A tyrosine, the only aromatic residue in the site, stands out on a largely helical surface of the target, an anti-sigma factor from Actinomycetes. Facing it is an 89-residue minibinder with three helices.

Target sequence, possibly one domain of the protein: MRIDQCRDVVELATAYLEDALPPEEARAVEAHLAGCPGCTTYVDQMRRTVRELGSLEDDPLPAEVRTALLEALRDRRRTT

Starting binder: MSLELFRKALEKMRSLHEETVESIKKDMDPEFAEEFVEVKEEAFDEIMEFAEEAEKILEGKDPKTQLKAAKFIFKLYLEANKAAQEKLQ

Backbone model:
Amino acid sequence: MRIDQCRDVVELATAYLEDALPPEEARAVEAHLAGCPGCTTYVDQMRRTVRELGSLEDDPLPAEVRTALLEALRDRRRTT
Amino acid sequence: MSLELFRKALEKMRSLHEETVESIKKDMDPEFAEEFVEVKEEAFDEIMEFAEEAEKILEGKDPKTQLKAAKFIFKLYLEANKAAQEKLQ
């Protein structure tokens, strides 16, 4: 498998960072990153974003707050 | 003051979003970068609009609950980033 374009890396970026790509695809992403500063910077920024998420509070939301947030999100997605 | 921690956590999310957009503009193919930034900005704006609605739900909640809600919003941001990537094909 060969990856020649930034858009192909962007499409695979989330799965790559989660270690969810088959080895063949992961190697293709890594080969592209070695020759592409733009994609390398983007993947690094995504990695930072995931790290910041991990630094936030781990305990679950209270059930009533979670329910209210999910209902608000559901209502919003229905009208958009 | 009562929503300070929630808003501060979201400012970190905004900072990360802005850094990402800037690096895309600087370092990627200009034609692709323009398309990608447009989709990412649209997704981010939707997240921030929802965050404003979430403030009503969080009114009067303790700081720990505020941070947990910020994590909920941040997870939506990551989900939106994935959806934006898929929109580009």
């Amino acid at each position: 498998m060969r990856i020649d374009q930034c858009r192909d890396v962007v499409e695979l970026a989330t799965a790559y960072l989660e270690d969810a790509l088959p080895p063949e695809e992961a190697r293709a992403v890594e080969a592209h990153l070695a020759g592409c500063p733009g994609c390398t910077t983007y993947v690094d920024q995504m990695r930072r974003t995931v790290r910041e998420l991990g630094s936030l509070e781990d305990d679950p939301l209270p059930a009533e707050v979670r329910t209210a947030l999910l209902e608000a999100l559901r209502d919003r997605r229905r009208t958009t | 003051m009562s929503l300070e921690l929630f808003r501060k956590a979201l400012e970190k999310m905004r900072s990360l979003h802005e850094e990402t957009v800037e690096s895309i503009k600087k370092d990627m193919d200009p034609e692709f970068a323009e398309e990608f930034v447009e989709v990412k900005e649209e997704a981010f704006d939707e997240i921030m609009e929802f965050a404003e609605e979430a403030e009503k739900i969080l009114e009067g909640k303790d700081p720990k609950t505020q941070l947990k809600a910020a994590k909920f919003i941040f997870k939506l941001y990551l989900e939106a980033n994935k959806a934006a990537q898929e929109k580009l094909q």

All structures and binding outcomes here come from computation, not measurement. Each step applies mutations to the reference, the best binder so far, which is initially the starting one. Mutations always refer to binder residues.

What is the expected binding outcome of M1S/K61R/K68Q?

Prediction: Probably improved binding, and this variant becomes the reference. In the loop before helix 3, R61 keeps the lysine's contact with target V65 and adds a salt bridge to target E64. In helix 3, Q68 gives up target E57 but stays against D59 and L61, still hydrogen bonding to the P60 backbone. S1, like the methionine, makes no lasting contact. The new salt bridge may help, though no mutation is tested alone.

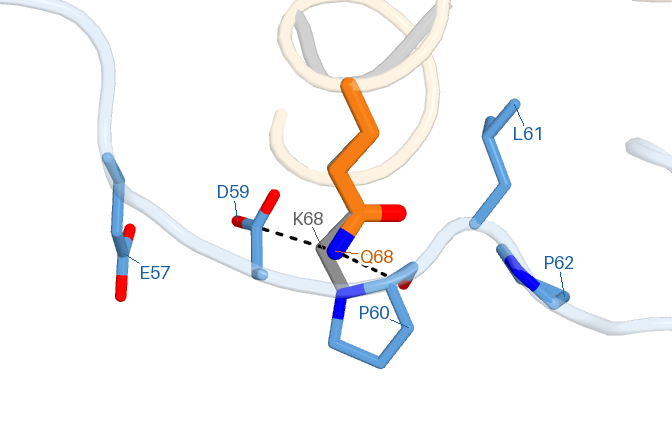
K68Q beside target E57, D59, P60 and L61, with the old side chain gray, the new one orange and target residues blue. These views use one predicted model apiece and draw its polar contacts as dashes; the text follows the consensus of the predictions, so the two can differ.

Does F74Y/Q85R give this binder better affinity for the target than the reference has?

Prediction: No, much poorer affinity. Both positions lie in helix 3. Y74 keeps target T49 and L53 but loses E52, and its hydroxyl may suit this partly nonpolar patch badly. R85 stays on target V10 but trades a hydrogen bond with the target's tyrosine, Y42, for one with T14, possibly because arginine is too long here.

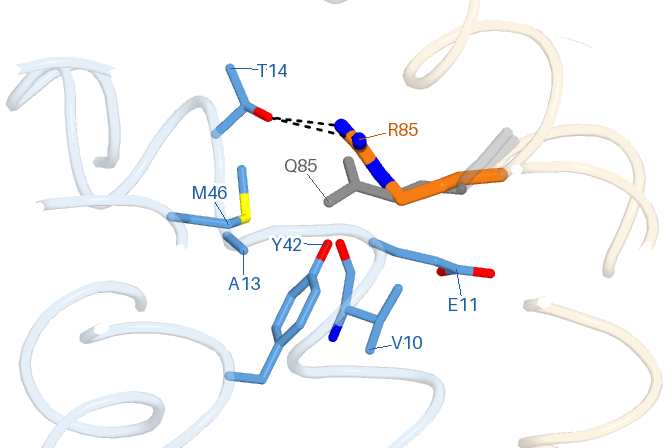
Q85R near target V10, T14 and Y42.

Is the E19V/F72T variant a stronger binder than the reference, or a weaker one?

Prediction: A far weaker one. V19, in helix 1, loses the salt bridge to target R48. In helix 3, the F72 ring rests against target L61, L69 and L70, whereas threonine only grazes L61. A small polar side chain probably leaves this leucine cluster uncovered, although the lost bridge could also contribute.

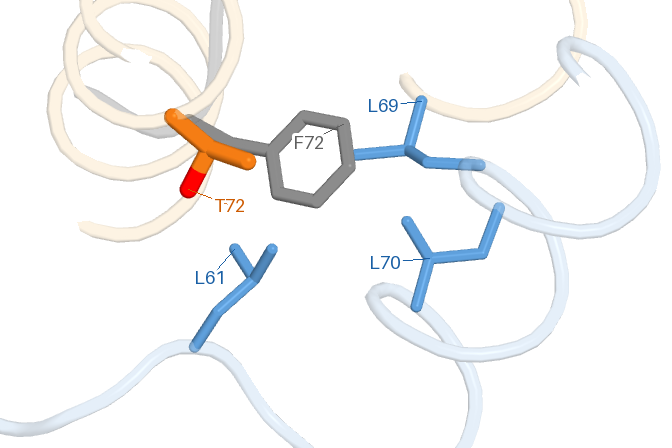
F72T facing target L61, L69 and L70.

What is the expected binding outcome of E46Y/F72H?

Prediction: Probably greatly diminished binding. Y46, in helix 2, lies against target L73 and R76, where glutamate hardly reached R76. H72, however, keeps only L61 of the target's leucine cluster. Together with the threonine variant, this suggests that position 72 needs a large nonpolar side chain and that a polar ring is no substitute.

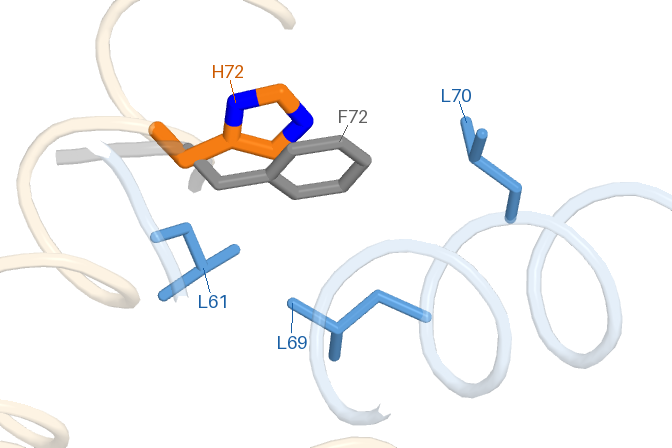
F72H facing target L61, L69 and L70.

Does E53P/F74M give better affinity than the reference has?

Prediction: No, poorer affinity. P53 removes a salt bridge to target R76 and puts proline, which lacks a backbone amide hydrogen, inside helix 2. Flexible M74 only brushes target T49, where phenylalanine met T49, E52 and L53. Either loss could explain the result.

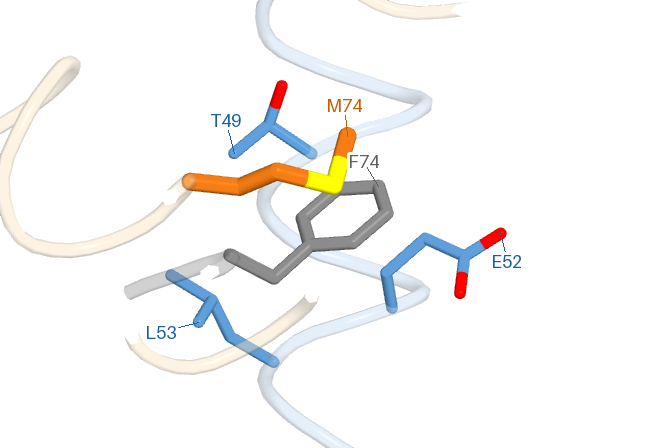
F74M near target T49, E52 and L53.

Is M28Q/F50V/L76V a stronger binder than the reference, or a weaker one?

Prediction: A far weaker one, with no reliable placement on the target, so its contacts cannot be read. In the reference, loop residue M28 lies against target G38 and Y42, F50 in helix 2 covers target L69, A72, L73 and R76, and L76 in helix 3 meets target L73. Making the first polar and shrinking the others plausibly removes too much hydrophobic surface at once.

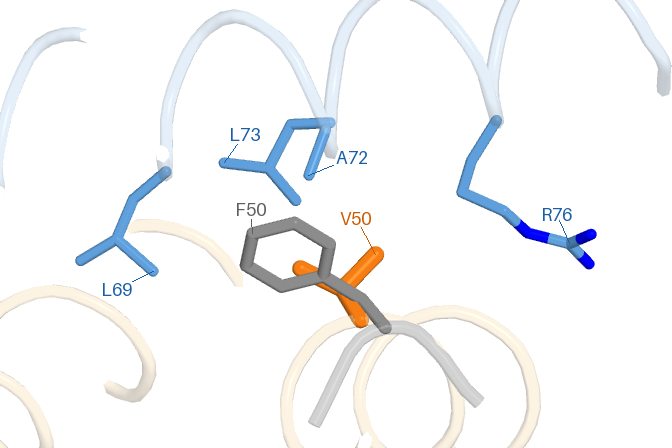
F50V with target L69, A72, L73 and R76.

What is the expected binding outcome of Q85A/Q89N?

Prediction: Probably unchanged binding, so the reference stays. A85 still touches target V10 but loses the hydrogen bonds to its backbone and to Y42. At the binder's C terminus, N89 keeps a hydrogen bond to target E11 and adds contact with R7. The bonds made by Q85 therefore seem dispensable, unless the asparagine compensates.

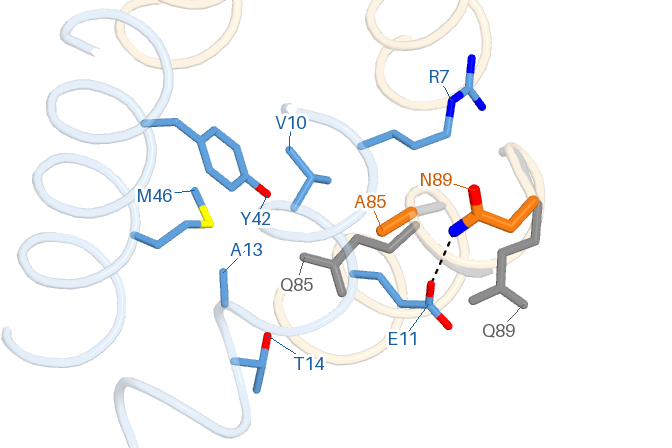
Q85A/Q89N near target R7, V10, E11 and Y42.

Does T65I/Q68K give better affinity than the reference has?

Prediction: No, poorer affinity. I65, early in helix 3, meets target P62 and V65 just as threonine does. The restored K68 forms a salt bridge with target D59 and moves its backbone hydrogen bond from P60 to D59. Binder L16 also loses target T49 and E52. The local contacts do not clearly explain the decline, and an added salt bridge evidently guarantees no gain.

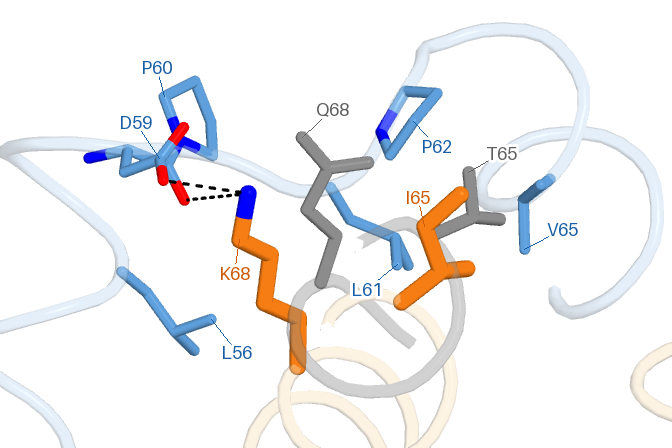
T65I/Q68K along target D59, P60, L61, P62 and V65.

Is F50P/K71T a stronger binder than the reference, or a weaker one?

Prediction: A weaker one. P50 retains target L73 and R76 but lets go of L69 and A72, and it may distort helix 2. In helix 3, T71 keeps only target L53. It appears too short to replace the lysine's salt bridge to target D58 or its hydrogen bond to the L56 backbone.

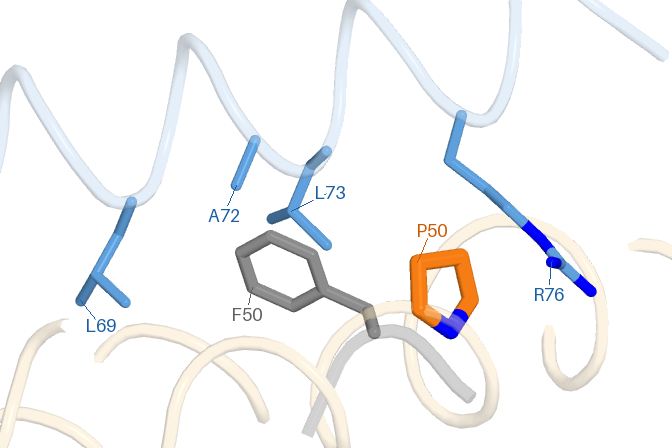
F50P facing target L69, A72, L73 and R76.

What is the expected binding outcome of E19P/K75E?

Prediction: Probably improved binding, and both mutations enter the reference. P19 gives up the salt bridge to target R48 and only skims T41. Nearby in helix 1, T20 gains target Q45, S23 hydrogen bonds to target T41, and D27 shifts from target G38 to P37. E75, in helix 3, touches target L53 as lysine did. A reseated helix 1 may help, though the charge reversal could too. The R48 bridge looks expendable, which points to F72T as the likelier cause of the E19V/F72T decline.

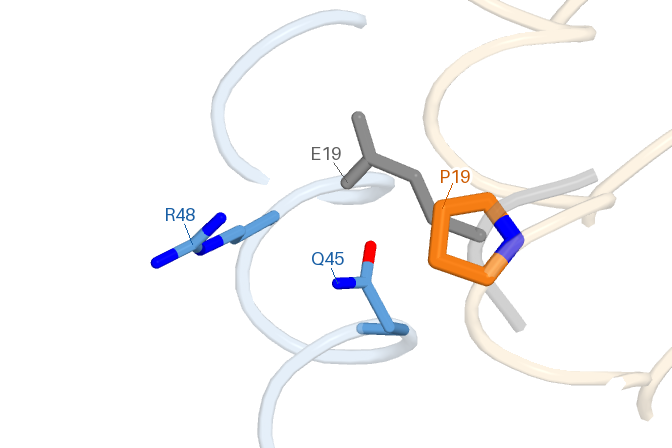
E19P near target Q45 and R48.

Does A9E/F74L give better affinity than the reference has?

Prediction: Yes, better affinity, making this the new reference. In helix 1, E9 reaches target L56 where alanine made no lasting contact, though it sits near the like charge of target E52. L74 keeps target E52 and L53 and exchanges L56 for T49. Further along helix 3, Y77 gains target Q45, while L78 and N81 gain target M46. Compact, branched leucine may let this helix settle closer, but its share cannot be separated from that of E9.

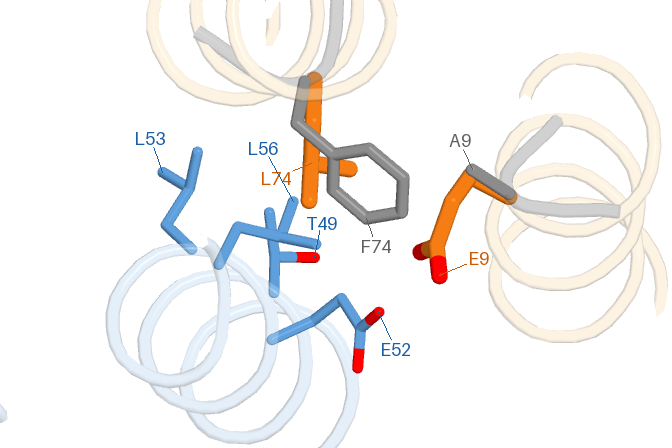
A9E/F74L beside target T49, E52, L53 and L56.

Is D27N/K64E a stronger binder than the reference, or a weaker one?

Prediction: Neither; it binds about equivalently and is not carried forward. N27 touches target P37 as aspartate does. At the start of helix 3, the new glutamate loses the lysine's contact with target E57 and its salt bridge to D59. That bridge probably adds little, as is common for exposed charge pairs.

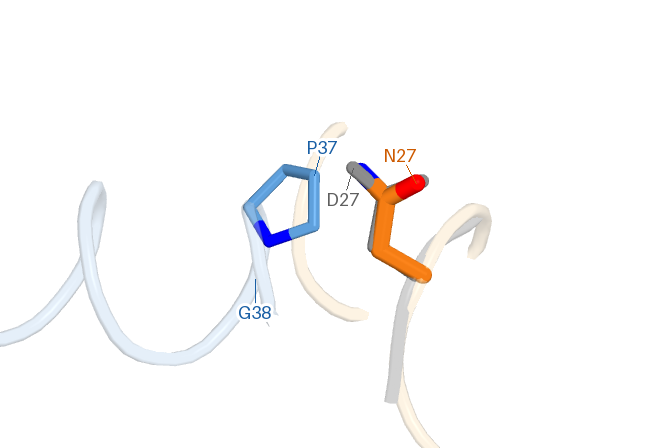
D27N beside target P37 and G38.

What is the expected binding outcome of F32V/Q68R/Q85F?

Prediction: Probably greatly diminished binding. In helix 2, V32 keeps target C6 and R7 but no longer reaches V10. R68 adds contact with target D58 but loses the hydrogen bond to the P60 backbone. F85 cannot make the glutamine's hydrogen bonds to target T14 and Y42. Since alanine is tolerated at 85 in an earlier variant, added bulk there or the changes at 32 and 68 seem likelier causes than those missing bonds.

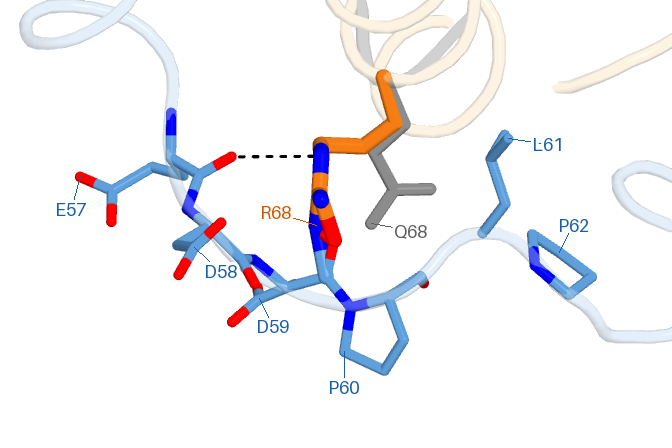
Q68R along target D58, D59, P60 and L61.

Does S23Q/F32A give better affinity than the reference has?

Prediction: No, much poorer affinity. Q23 still touches target T41 but lacks the serine's hydrogen bond to it, and binder T20 loses its bond to target Q45. A32 has only faint contact with target C6 and R7, and none with V10. As with valine, a smaller side chain at 32 probably leaves this patch poorly covered.

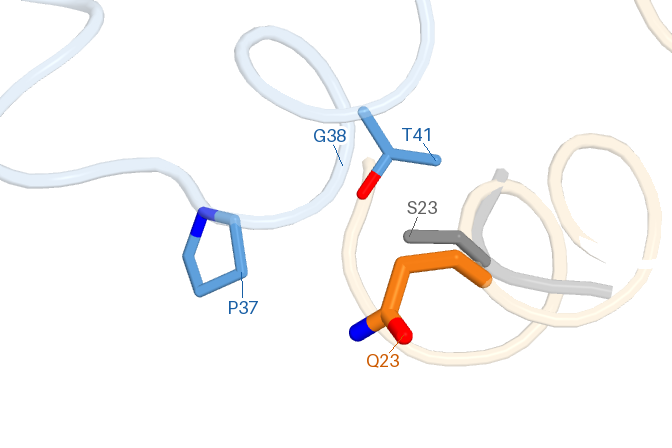
S23Q near target P37, G38 and T41.

Is F36Y/L88R a stronger binder than the reference, or a weaker one?

Prediction: A far weaker one. Y36, in helix 2, keeps target V10 and Y42 and adds a hydrogen bond to the latter. Late in helix 3, R88 loses the bond from the binder backbone to target R7, and binder T20 and K40 lose their bonds to target Q45. Burying a hydroxyl may be costly, as may placing arginine near the target's positive R7.

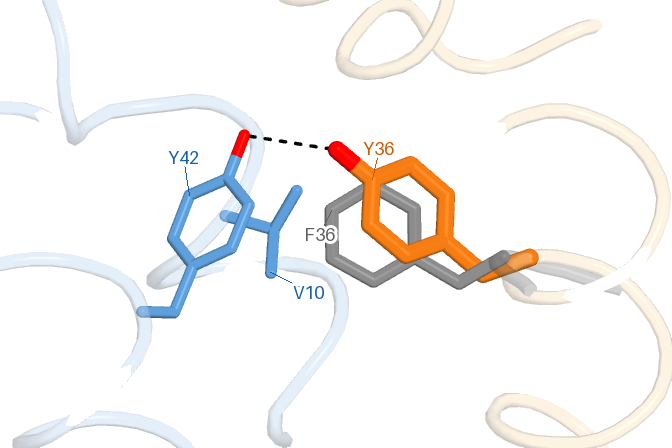
F36Y against target V10 and Y42.

What is the expected binding outcome of E49H/N81P?

Prediction: Probably greatly diminished binding. H49, in helix 2, replaces a salt bridge to target R76 with a hydrogen bond. N81 hydrogen bonds to target Q45 and, through its own backbone, to Y42, while also touching M46. Proline keeps none of this, and binder L78 loses target M46 and V50, suggesting that helix 3 is disturbed.

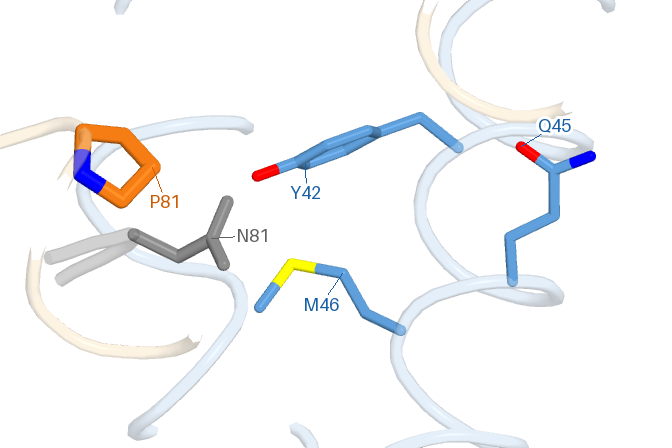
N81P near target Y42, Q45 and M46.

Does Q68I/N81Y give better affinity than the reference has?

Prediction: No, poorer affinity. I68 lies against target D59 and L61 but has no polar group to bond with the D59 and P60 backbone. Y81 preserves target Q45 and M46 but loses the bond to Y42. Its bulk may push its neighbours away, since binder Y77, L78 and Q85 each give up some contact.

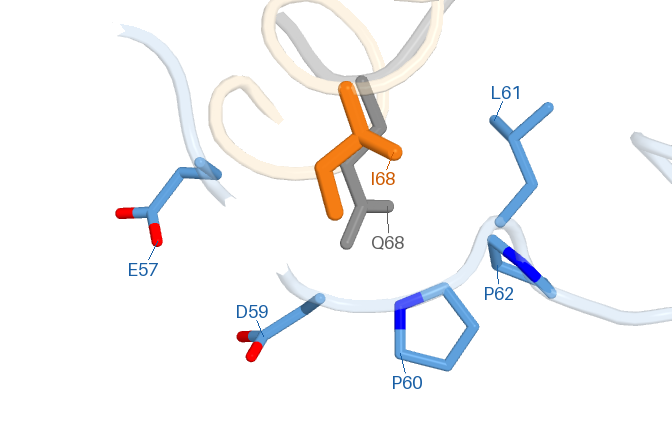
Q68I along target D59, P60 and L61.

Is F32W/F50W/L74H a stronger binder than the reference, or a weaker one?

Prediction: A far weaker one. W32 meets target C6, R7 and V10 as phenylalanine does, but binder E35 loses its salt bridge to R7. W50 adds a hydrogen bond to the target L69 backbone and loses R76. Polar H74 keeps target L53 but drops T49 and E52. Oversized rings or polarity at 74 could each be responsible.

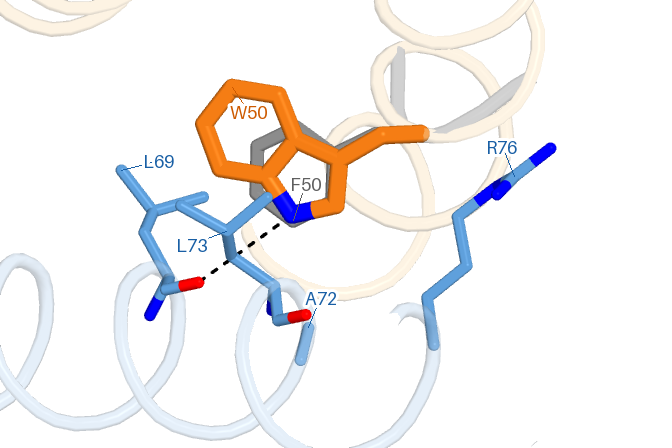
F50W facing target L69, A72, L73 and R76.

The best design overall carries M1S/A9E/E19P/K61R/K68Q/F74L/K75E. It is predicted to bind far better than the starting binder, with a confidently modelled interface.

Final binder: SSLELFRKELEKMRSLHEPTVESIKKDMDPEFAEEFVEVKEEAFDEIMEFAEEAEKILEGRDPKTQLQAAKFILELYLEANKAAQEKLQ

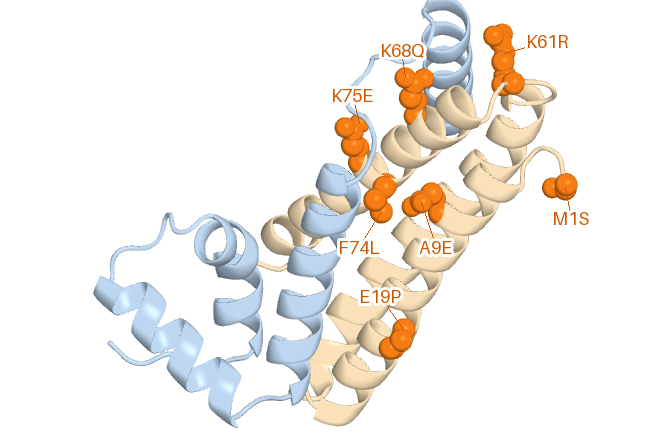
The final complex, with the target pale blue, the binder pale orange and side chains that differ from the start as orange spheres.

What does this target want from a binder?

The predictions favor nonpolar side chains of well-matched size, although every clue comes from combined mutations. Binder F72 covers target L61, L69, L70 and L73. F50 covers target L69, A72, L73 and R76, while F32 and F36 share target V10, with F36 also against Y42. Every variant replacing one of these phenylalanines is predicted to bind less well. At binder position 74, facing target T49, E52 and L53, leucine fares best.

Among polar contacts, the predictions favor binder Q68 against the backbone of target D59 and P60, N81 by target Y42 and Q45, and S23 by target T41. The favored designs also pair binder R61 with target E64, K71 with target D58, and E49 and E53 with target R76. The salt bridges from binder positions 19 and 64 appear optional.

The predictions argue against shrinking the phenylalanines or swapping in polar or larger rings, against polar rings at binder position 74, and against bulky side chains at 81 and 85. Proline appears in an improved design at 19, but only in designs predicted to be weaker at 50, 53 and 81.